A binder for this site had to cover exposed aromatic and aliphatic side chains while accommodating the charged groups and backbone atoms around them. Burying nonpolar surface is generally favorable, but a polar group that loses its water needs a new partner. The target was an L,D-TPase catalytic domain-containing protein from Gammaproteobacteria, and the binder was a 67-residue miniprotein.

Target sequence, possibly one domain of the protein: MVDKSDRKLLLLRAGEVLRSYKVSLGLRPEGHKQFEGDFRTPEGAYRLTRRNPNSEYFLSIQVDYPNDNDIARARRQGLKPGGAIMIHGQPNTPRKPRDYYTNVDWTEGCIAVSNSDMVEIWLMTPPDTPIEIQP

Starting binder: MKVYEFKALIARKVEARDLTPDRKDRLRGAMFAVLRQAFGEDDELTDDEIAEYLGMFERYDELIKLN

Folding the sequences together gives this model.
């Protein structure tokens, strides 16, 4: 579960919090993602899918945004819903101090964590793990 | 030992574990990612570095079994 307002990612099992991690969000952190390029992080129920162990951001796991509702909403507005929303680590070639990447929202809508936290998330989440992203 | 030789050792240790293919992929992927971030393929690992990353392997193996 991701709590956007608290900037936390919680790993849950049977309703119990196993781990809590600090996250960075998109440059426009408030509100549900509406279209490609709006720099917002999605809100709602999704699933973790494609994994990339060779990401430019260390490790990445894809969130299955957009869902059917996201697609329909964007289509009604004549817009593309976007995609490629991931949970990932920090840049392999950082252009800022490390403190920047842990202290500010810097993504285009992805959910970023420290590299050490990303390893734990990567190891502790099986395929098709559900994820809820809350305001 | 060169990093690429150590990666081959890690891959053999992962394959020898009694884990599902998905868990093996995740364990190997995590180990290779931390090694790639720290070293180049032709770098020489010290005995202390080898021990450090073998310890890390055991910890990651424990984490992967928690869900």
């Amino acid at each position: 579960m991701v709590d956007k307002s608290d900037r936390k990612l919680l790993l849950l099992r049977a309703g119990e919090v196993l781990r809590s991690y600090k996250v960075s969000l998109g440059l426009r952190p408030e509100g549900h993602k509406q279209f490609e390029g709006d720099f917002r992080t999605p809100e709602g129920a999704y699933r973790l899918t494609r994994r990339n162990p060779n990401s430019e951001y260390f490790l990445s796991i894809q969130v299955d945004y957009p869902n059917d509702n996201d697609i329909a909403r964007a289509r009604r507005q004549g817009l593309k819903p976007g995609g490629a929303i991931m949970i990932h680590g920090q840049p392999n070639t950082p252009r800022k101090p490390r403190d920047y990447y842990t202290n500010v929202d810097w993504t285009e809508g992805c959910i970023a964590v420290s590299n050490s936290d990303m390893v734990e998330i990567w190891l502790m989440t099986p395929p098709d793990t559900p994820i809820e992203i809350q305001p | 030992m060169k990093v690429y030789e150590f990666k081959a050792l890690i891959a053999r240790k992962v394959e020898a574990r009694d884990l599902t293919p998905d868990r093996k992929d995740r364990l190997r992927g995590a180990m290779f990612a931390v090694l790639r971030q720290a070293f180049g393929e032709d770098d020489e690992l010290t005995d202390d570095e080898i021990a450090e990353y073998l310890g890390m392997f055991e910890r990651y193996d424990e984490l992967i079994k928690l869900n």

All structures and binding outcomes described here were predicted by computation, and none was measured.

Two binder helices formed the starting interface. On helix 2, R26 lay against target R51 and W122, A30 met target L123, and A33 sat against target F58 and L59, with R36 and Q37 making hydrogen bonds farther along. On helix 3, Y60, L63 and I64 gathered around target L123, and L66 touched target M124. Each variant was made from, and compared with, the best design so far, called the parent. Residues belong to the binder unless labelled as the target's.

The first replacement, L66M, left predicted binding essentially unchanged. Methionine kept leucine's contact with target M124, and its backbone formed a hydrogen bond to target R13. The extra bond brought no evident advantage, so L66 stayed.

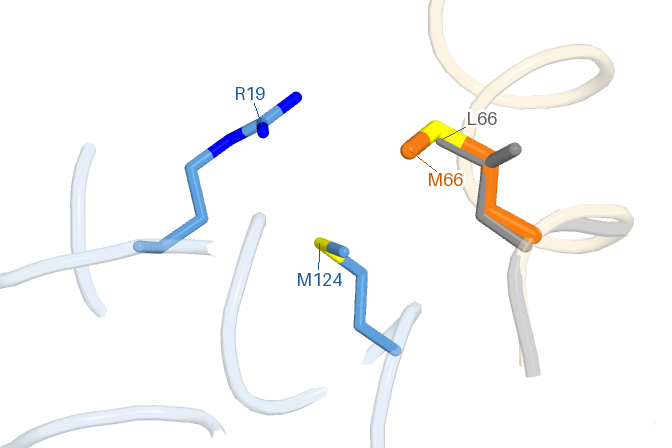
L66M is shown near target R19 and M124, with the old side chain in gray, the new one in orange and target residues in blue. These views use one predicted model apiece and draw its polar contacts as dashes; some don't hold up in repeat predictions, and the text doesn't count them.

R26M/A33F/L66Y was disfavored by the calculation. M26 touched target W122 and L123 but lost arginine's hydrogen bonds to the target backbone at L123 and T125. F33 extended its reach to target P53 and W122, and Y66 added target L18. The new nonpolar contacts may not have repaid the lost hydrogen bonds, although no single replacement could be blamed.

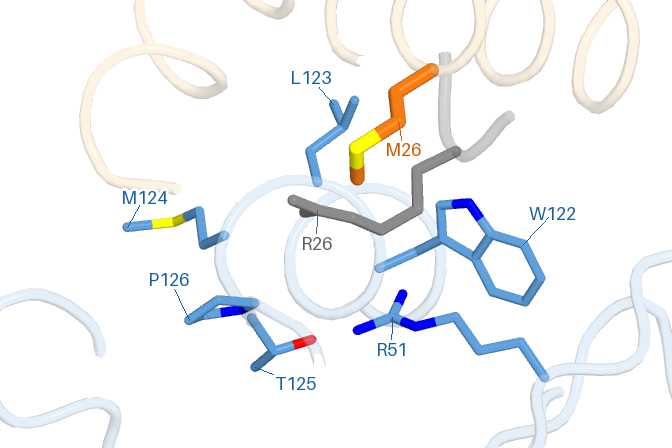
R26M is shown with target R51 and residues W122 through P126.

With E49Q/G55A/Y60N, the modelled interaction stayed about as strong, and the parent was kept. Positions 49 and 55 on helix 3 had no persistent contact with the target before or after. N60 still touched target L123 but no longer reached target V119, suggesting that the tyrosine ring was dispensable.

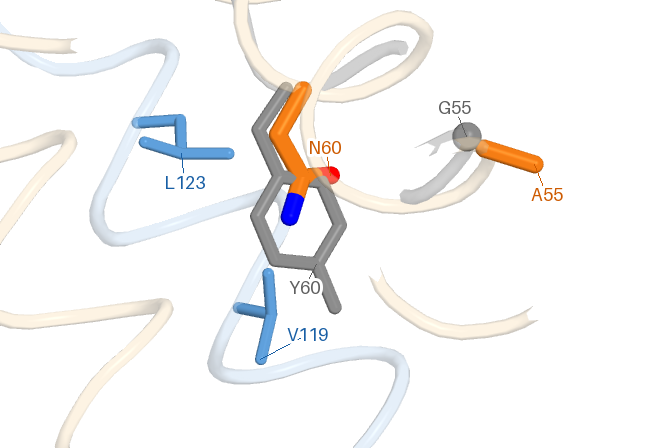
Y60N and G55A are shown with target V119 and L123.

A33L/Q37L/L63M was computed to be strongly unfavorable. The binder could not be placed reliably, so its new contacts were unknown. In the parent, A33 and Q37 both touched target F58, Q37 hydrogen-bonded to target N115, and L63 met target L123. Crowding at position 33 or loss of the amide at 37 could each have contributed.

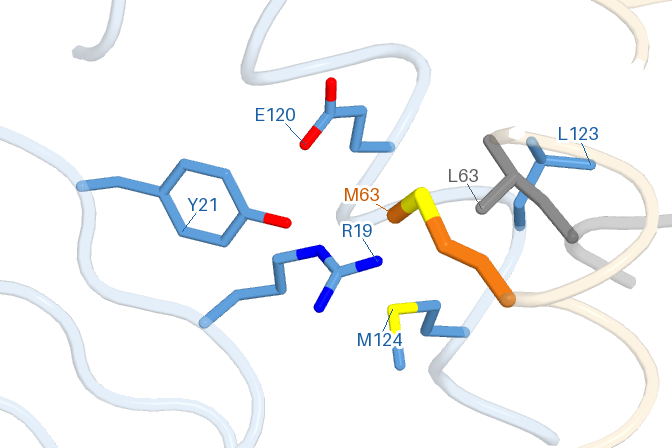
L63M is shown among target R19, Y21, E120, L123 and M124.

G29E/R59E/I64V improved predicted binding and became the parent. G29 on helix 2 had only grazed the target, whereas E29 rested against target P53 and W122. Glutamate has methylene groups that can lie against rings while its carboxylate stays in water. Position 59 remained without a lasting contact, and V64 preserved the contact with target L123. The added packing at 29 was a plausible source of the gain, but the replacements were not separated.

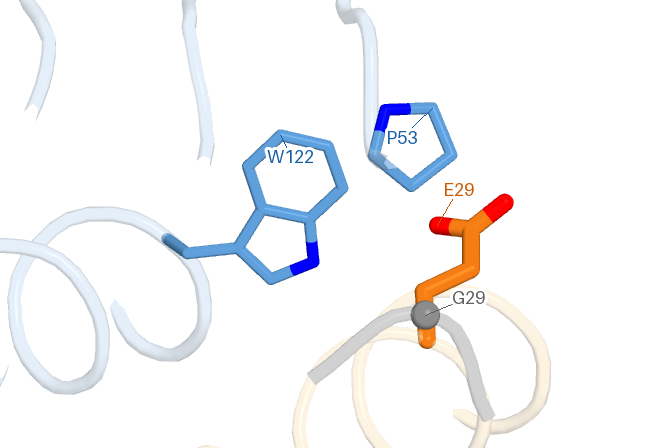
G29E is shown beside target P53 and W122.

E41D made no appreciable difference to the calculation and was not carried forward. This loop position did not engage the target with either residue, and shortening the side chain preserved its charge.

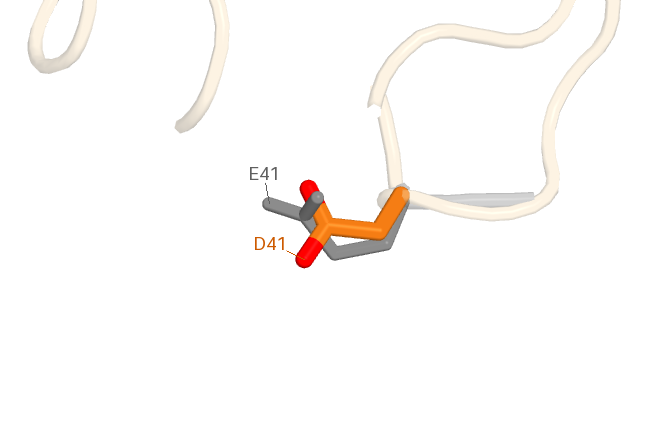
E41D is shown with no target residue near enough to draw.

L27V was also computed to be about neutral, and L27 remained. Either side chain at this helix 2 position only brushed target L123. Contacts appeared between R26 and target L123 and between V34 and target F58, without evident benefit.

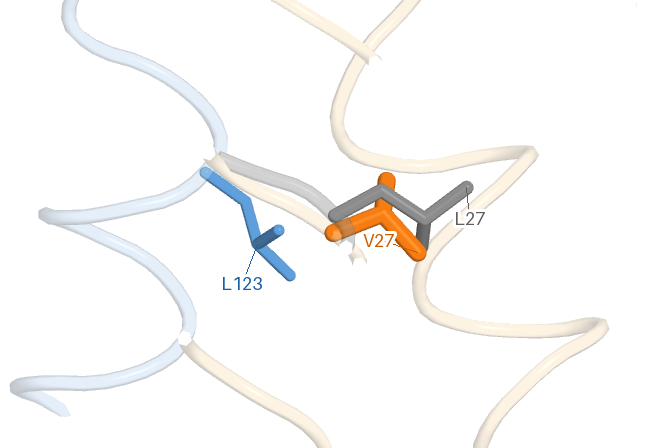
L27V is shown with target L123.

R36L/V64Q weakened the modelled interaction. R36 had hydrogen-bonded to target N54 and the backbone of target P53, which a leucine side chain cannot do, and L36 made no consistent contact. Q64 still touched target L123, but put a polar amide beside a nonpolar side chain, while L63 lost its contact there. Either replacement could have outweighed the hydrogen bonds gained elsewhere by R26 and Q37.

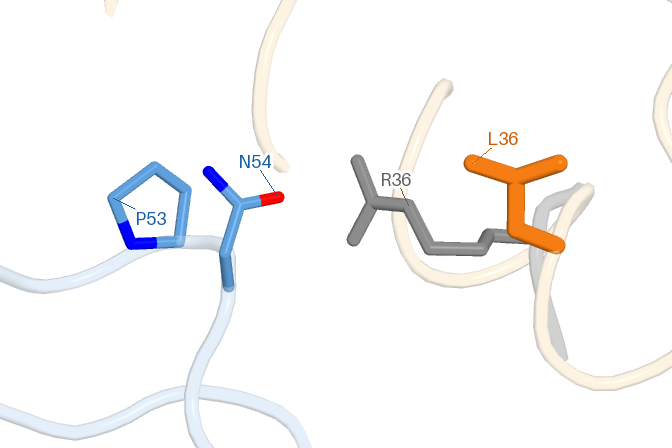
R36L is shown near target P53 and N54.

The calculation heavily disfavored R26I/A33N/R36I. No dependable bound arrangement emerged, leaving only the parent's contacts to reason from. Both arginines had used their side chains to hydrogen-bond to the target backbone, and isoleucine has no equivalent donor. Asparagine also introduced a larger, polar group where alanine had met target F58 and L59.

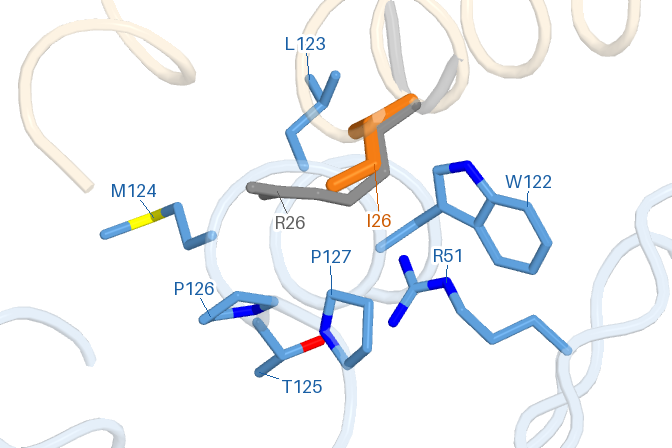
R26I is laid onto the parent's pose, with target R51 and residues W122 through P127.

Predicted binding was reduced by V64P/N67V. In the parent, the terminal residue N67 touched target M124 and hydrogen-bonded to its backbone; V67 lay against target R13 instead. Position 64 shifted from target L123 to M124, and L66 lost a backbone hydrogen bond to target R13. Proline lacks a backbone NH and may have distorted the end of helix 3, though losing the asparagine was another possible cause.

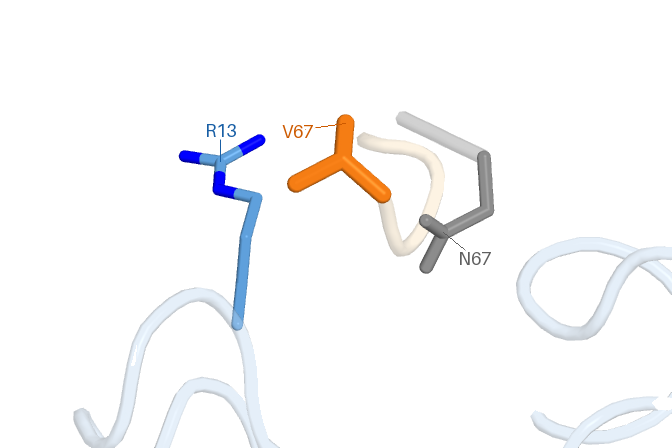
N67V is shown near target R13, with the old binder laid onto the new pose.

P21G/R23Q was favored by the calculation, and both replacements entered the parent. Neither of these helix 2 positions held a contact with the target before or after, and the only change elsewhere was that N67 stopped resting against target M124. The contacts did not explain the improvement. An indirect effect on helix geometry or overall charge was possible.

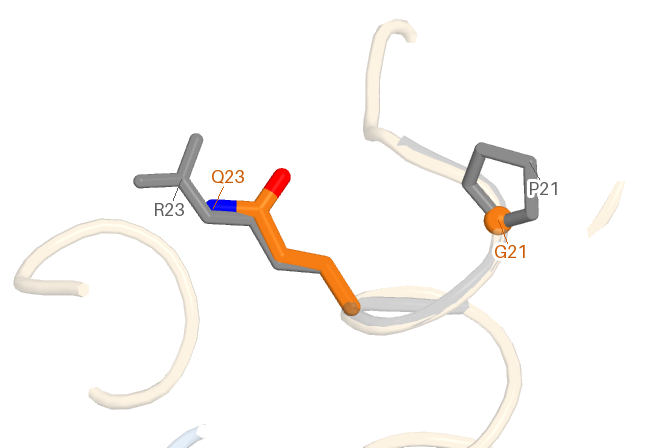
P21G and R23Q are shown with no target residue within drawing distance.

With R26L/L27K, the modelled interaction became much weaker. L26 still touched target R51 and W122 and kept the hydrogen bond from its own backbone to the latter, but lost the side-chain bond to the backbone of target L123. Q37 also lost the hydrogen bond it had been making to target N92. K27 scarcely reached target L123, like leucine before it, yet it placed a charge at a formerly nonpolar position. Either replacement might have been costly.

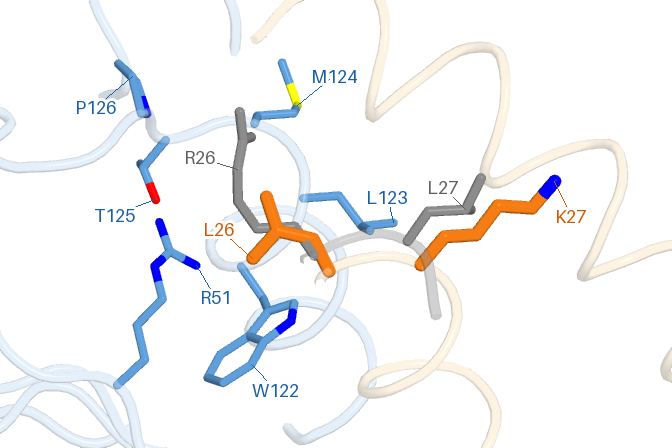
R26L and L27K are shown with target R51 and residues W122 through P126.

V64I/N67T was computed to be unfavorable. Restoring isoleucine preserved the contact with target L123. T67 touched target M124 but lacked asparagine's hydrogen bond to that residue's backbone and its contact with target P126, while R26 drew away from target T125 and P126. The shorter reach of threonine offered an explanation, although V64I could not be excluded.

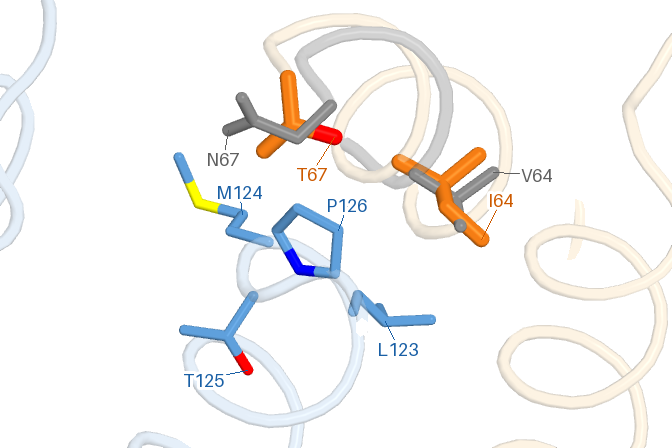
N67T and V64I are shown with target L123, M124, T125 and P126.

R26K/L27E/Q37R sharply reduced predicted binding, and the model gave no trustworthy placement of the binder. Lysine kept arginine's charge without its flat array of hydrogen-bond donors. E27 introduced a charge in place of leucine, and R37 replaced an amide that had touched target F58 and bonded to target N92. Their separate effects could not be resolved.

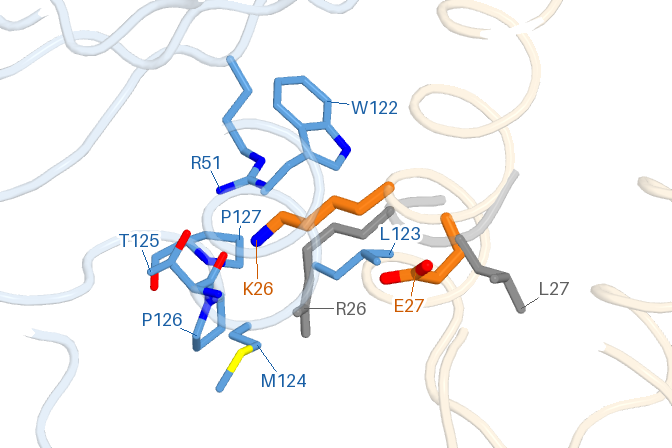
R26K and L27E are laid onto the parent's pose beside target R51 and residues W122 through P127.

R26K/A30Q was strongly disfavored as well, again with the bound position uncertain. In the parent, the methyl group of A30 sat directly against target L123, so glutamine may have been too large or too polar. Lysine at 26 was common to this variant and the previous one, which cast suspicion on it without isolating its effect.

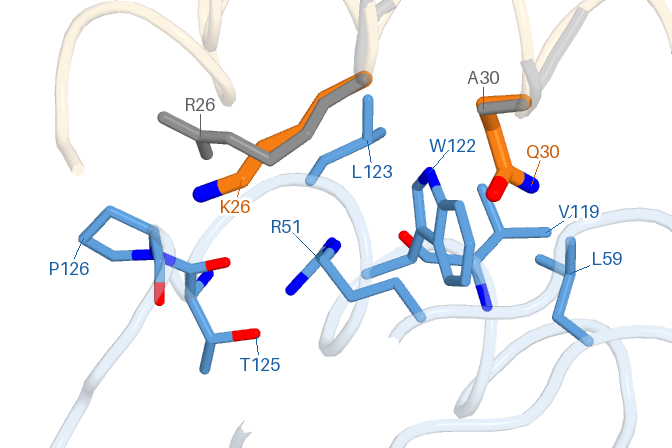
R26K and A30Q are laid onto the parent's pose, among target residues including R51, L59, W122 and L123.

A33L alone was computed to be highly unfavorable. Leucine touched target F58 and L59 just as alanine had, but E29 lost its contact with target P53 and Q37 lost its hydrogen bond to target N92. Those binder residues lay about one helical turn to either side, suggesting that leucine wedged the helix away from the surface. Size was probably not the whole explanation, since the earlier variant containing A33F had suffered less, albeit in a different background.

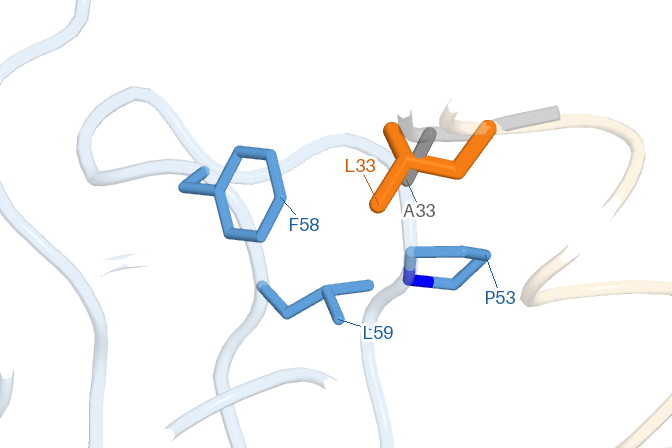
A33L is shown with target P53, F58 and L59.

R26Q strengthened the modelled interaction and gave a new parent. Arginine had held its positive charge close to target R51. Glutamine still touched that residue and kept the hydrogen bond from its own backbone to target W122, while its side chain bonded to the target backbone at W122 and T125. N67 also moved its hydrogen bond from the backbone of target M124 to that of target L123.

A neutral amide probably relieved the repulsion while still satisfying backbone groups. This reading fitted the earlier variants at position 26: methionine, isoleucine and leucine removed the charge but offered no side-chain donor, whereas lysine retained the charge.

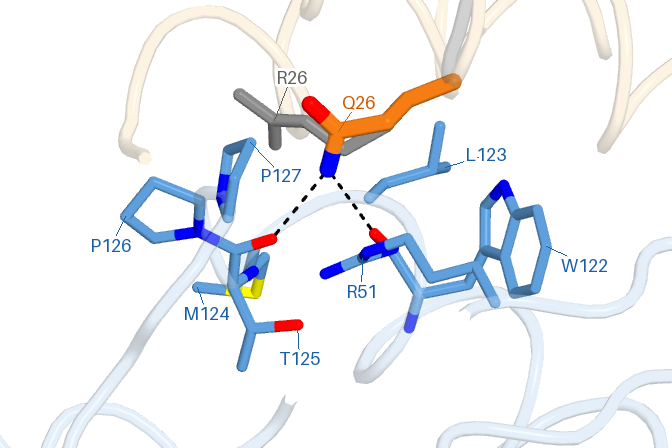
R26Q is shown with target R51 and residues W122 through P127.

L27R greatly reduced predicted binding. Both side chains made only glancing contact with target L123, so the contacts did not account for the loss. Valine had been tolerated here, whereas every variant with a charged residue at 27 fared much worse. A nonpolar side chain may have been needed to support the binder's own fold.

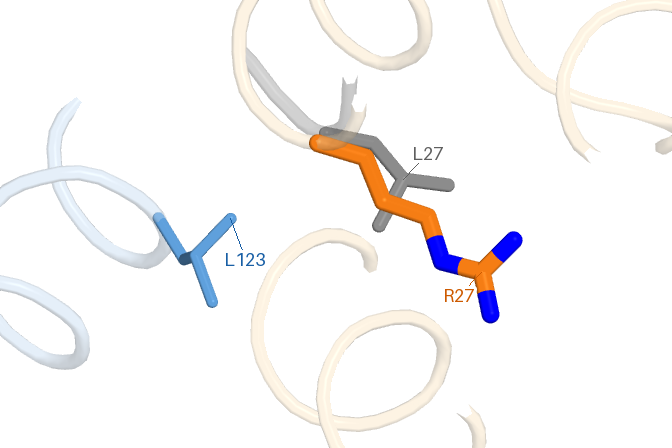
L27R is shown beside target L123.

Q26R/E29A/N67Q made the modelled interaction far weaker. Arginine brought positive charge back beside target R51, and A29 kept contact with target W122 but lost target P53. Q67, one methylene longer than asparagine, lost the hydrogen bond to the backbone of target L123 and only skimmed target R13 and P126. Reversing R26Q probably explained part of the decline, with the other replacements' shares unknown.

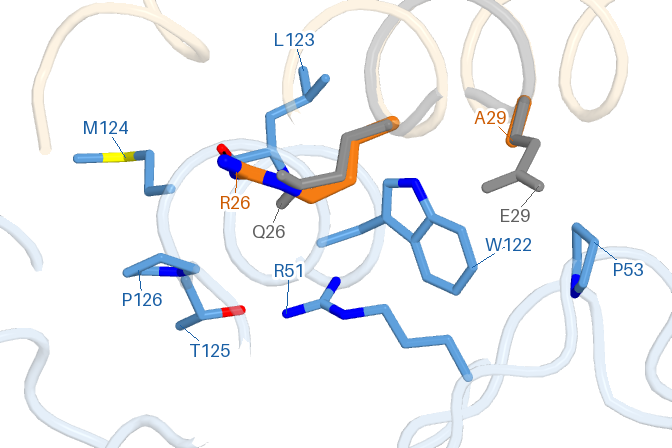
Q26R and E29A are shown with target R51, P53 and residues W122 through P126.

The best design overall therefore carried P21G/R23Q/R26Q/G29E/R59E/I64V. Its predicted binding was greatly improved over the start, and its interface was modelled with confidence.

Final binder: MKVYEFKALIARKVEARDLTGDQKDQLREAMFAVLRQAFGEDDELTDDEIAEYLGMFEEYDELVKLN

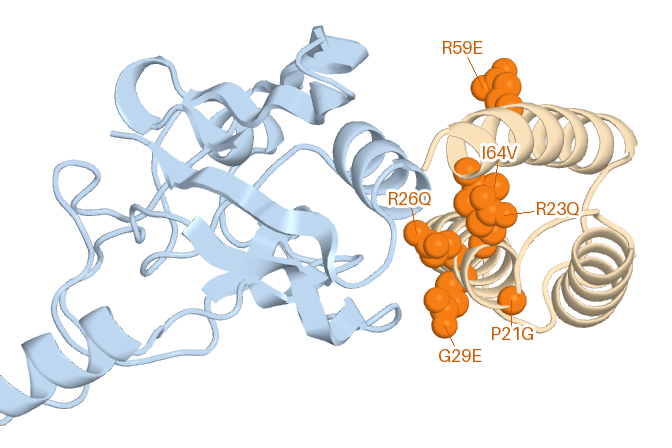
The whole final complex is shown with the target in pale blue, the binder in pale orange and side chains that differ from the start as orange spheres.

For this target, the predictions favored a close-fitting nonpolar center bordered by hydrogen bonds to the target backbone. The clearest preferences, isolated by single replacements, were neutral glutamine over arginine at 26 beside target R51, alanine over leucine at 33 against target F58 and L59, and leucine or valine over arginine at 27. A30, Y60, L63 and V64 covered target L123, and L66 covered target M124, with some latitude at 60 and 66.

Combined replacements gave less direct support to a side chain at 29 long enough to reach target P53 and W122, hydrogen-bonding residues at 36 and 37 toward target P53, N54 and N92, and asparagine at 67 beside the target backbone. The calculations argued against enlarging the alanines at 30 and 33, putting charge at 27, or trading the hydrogen-bonding side chains at 26, 36 and 67 for nonpolar ones.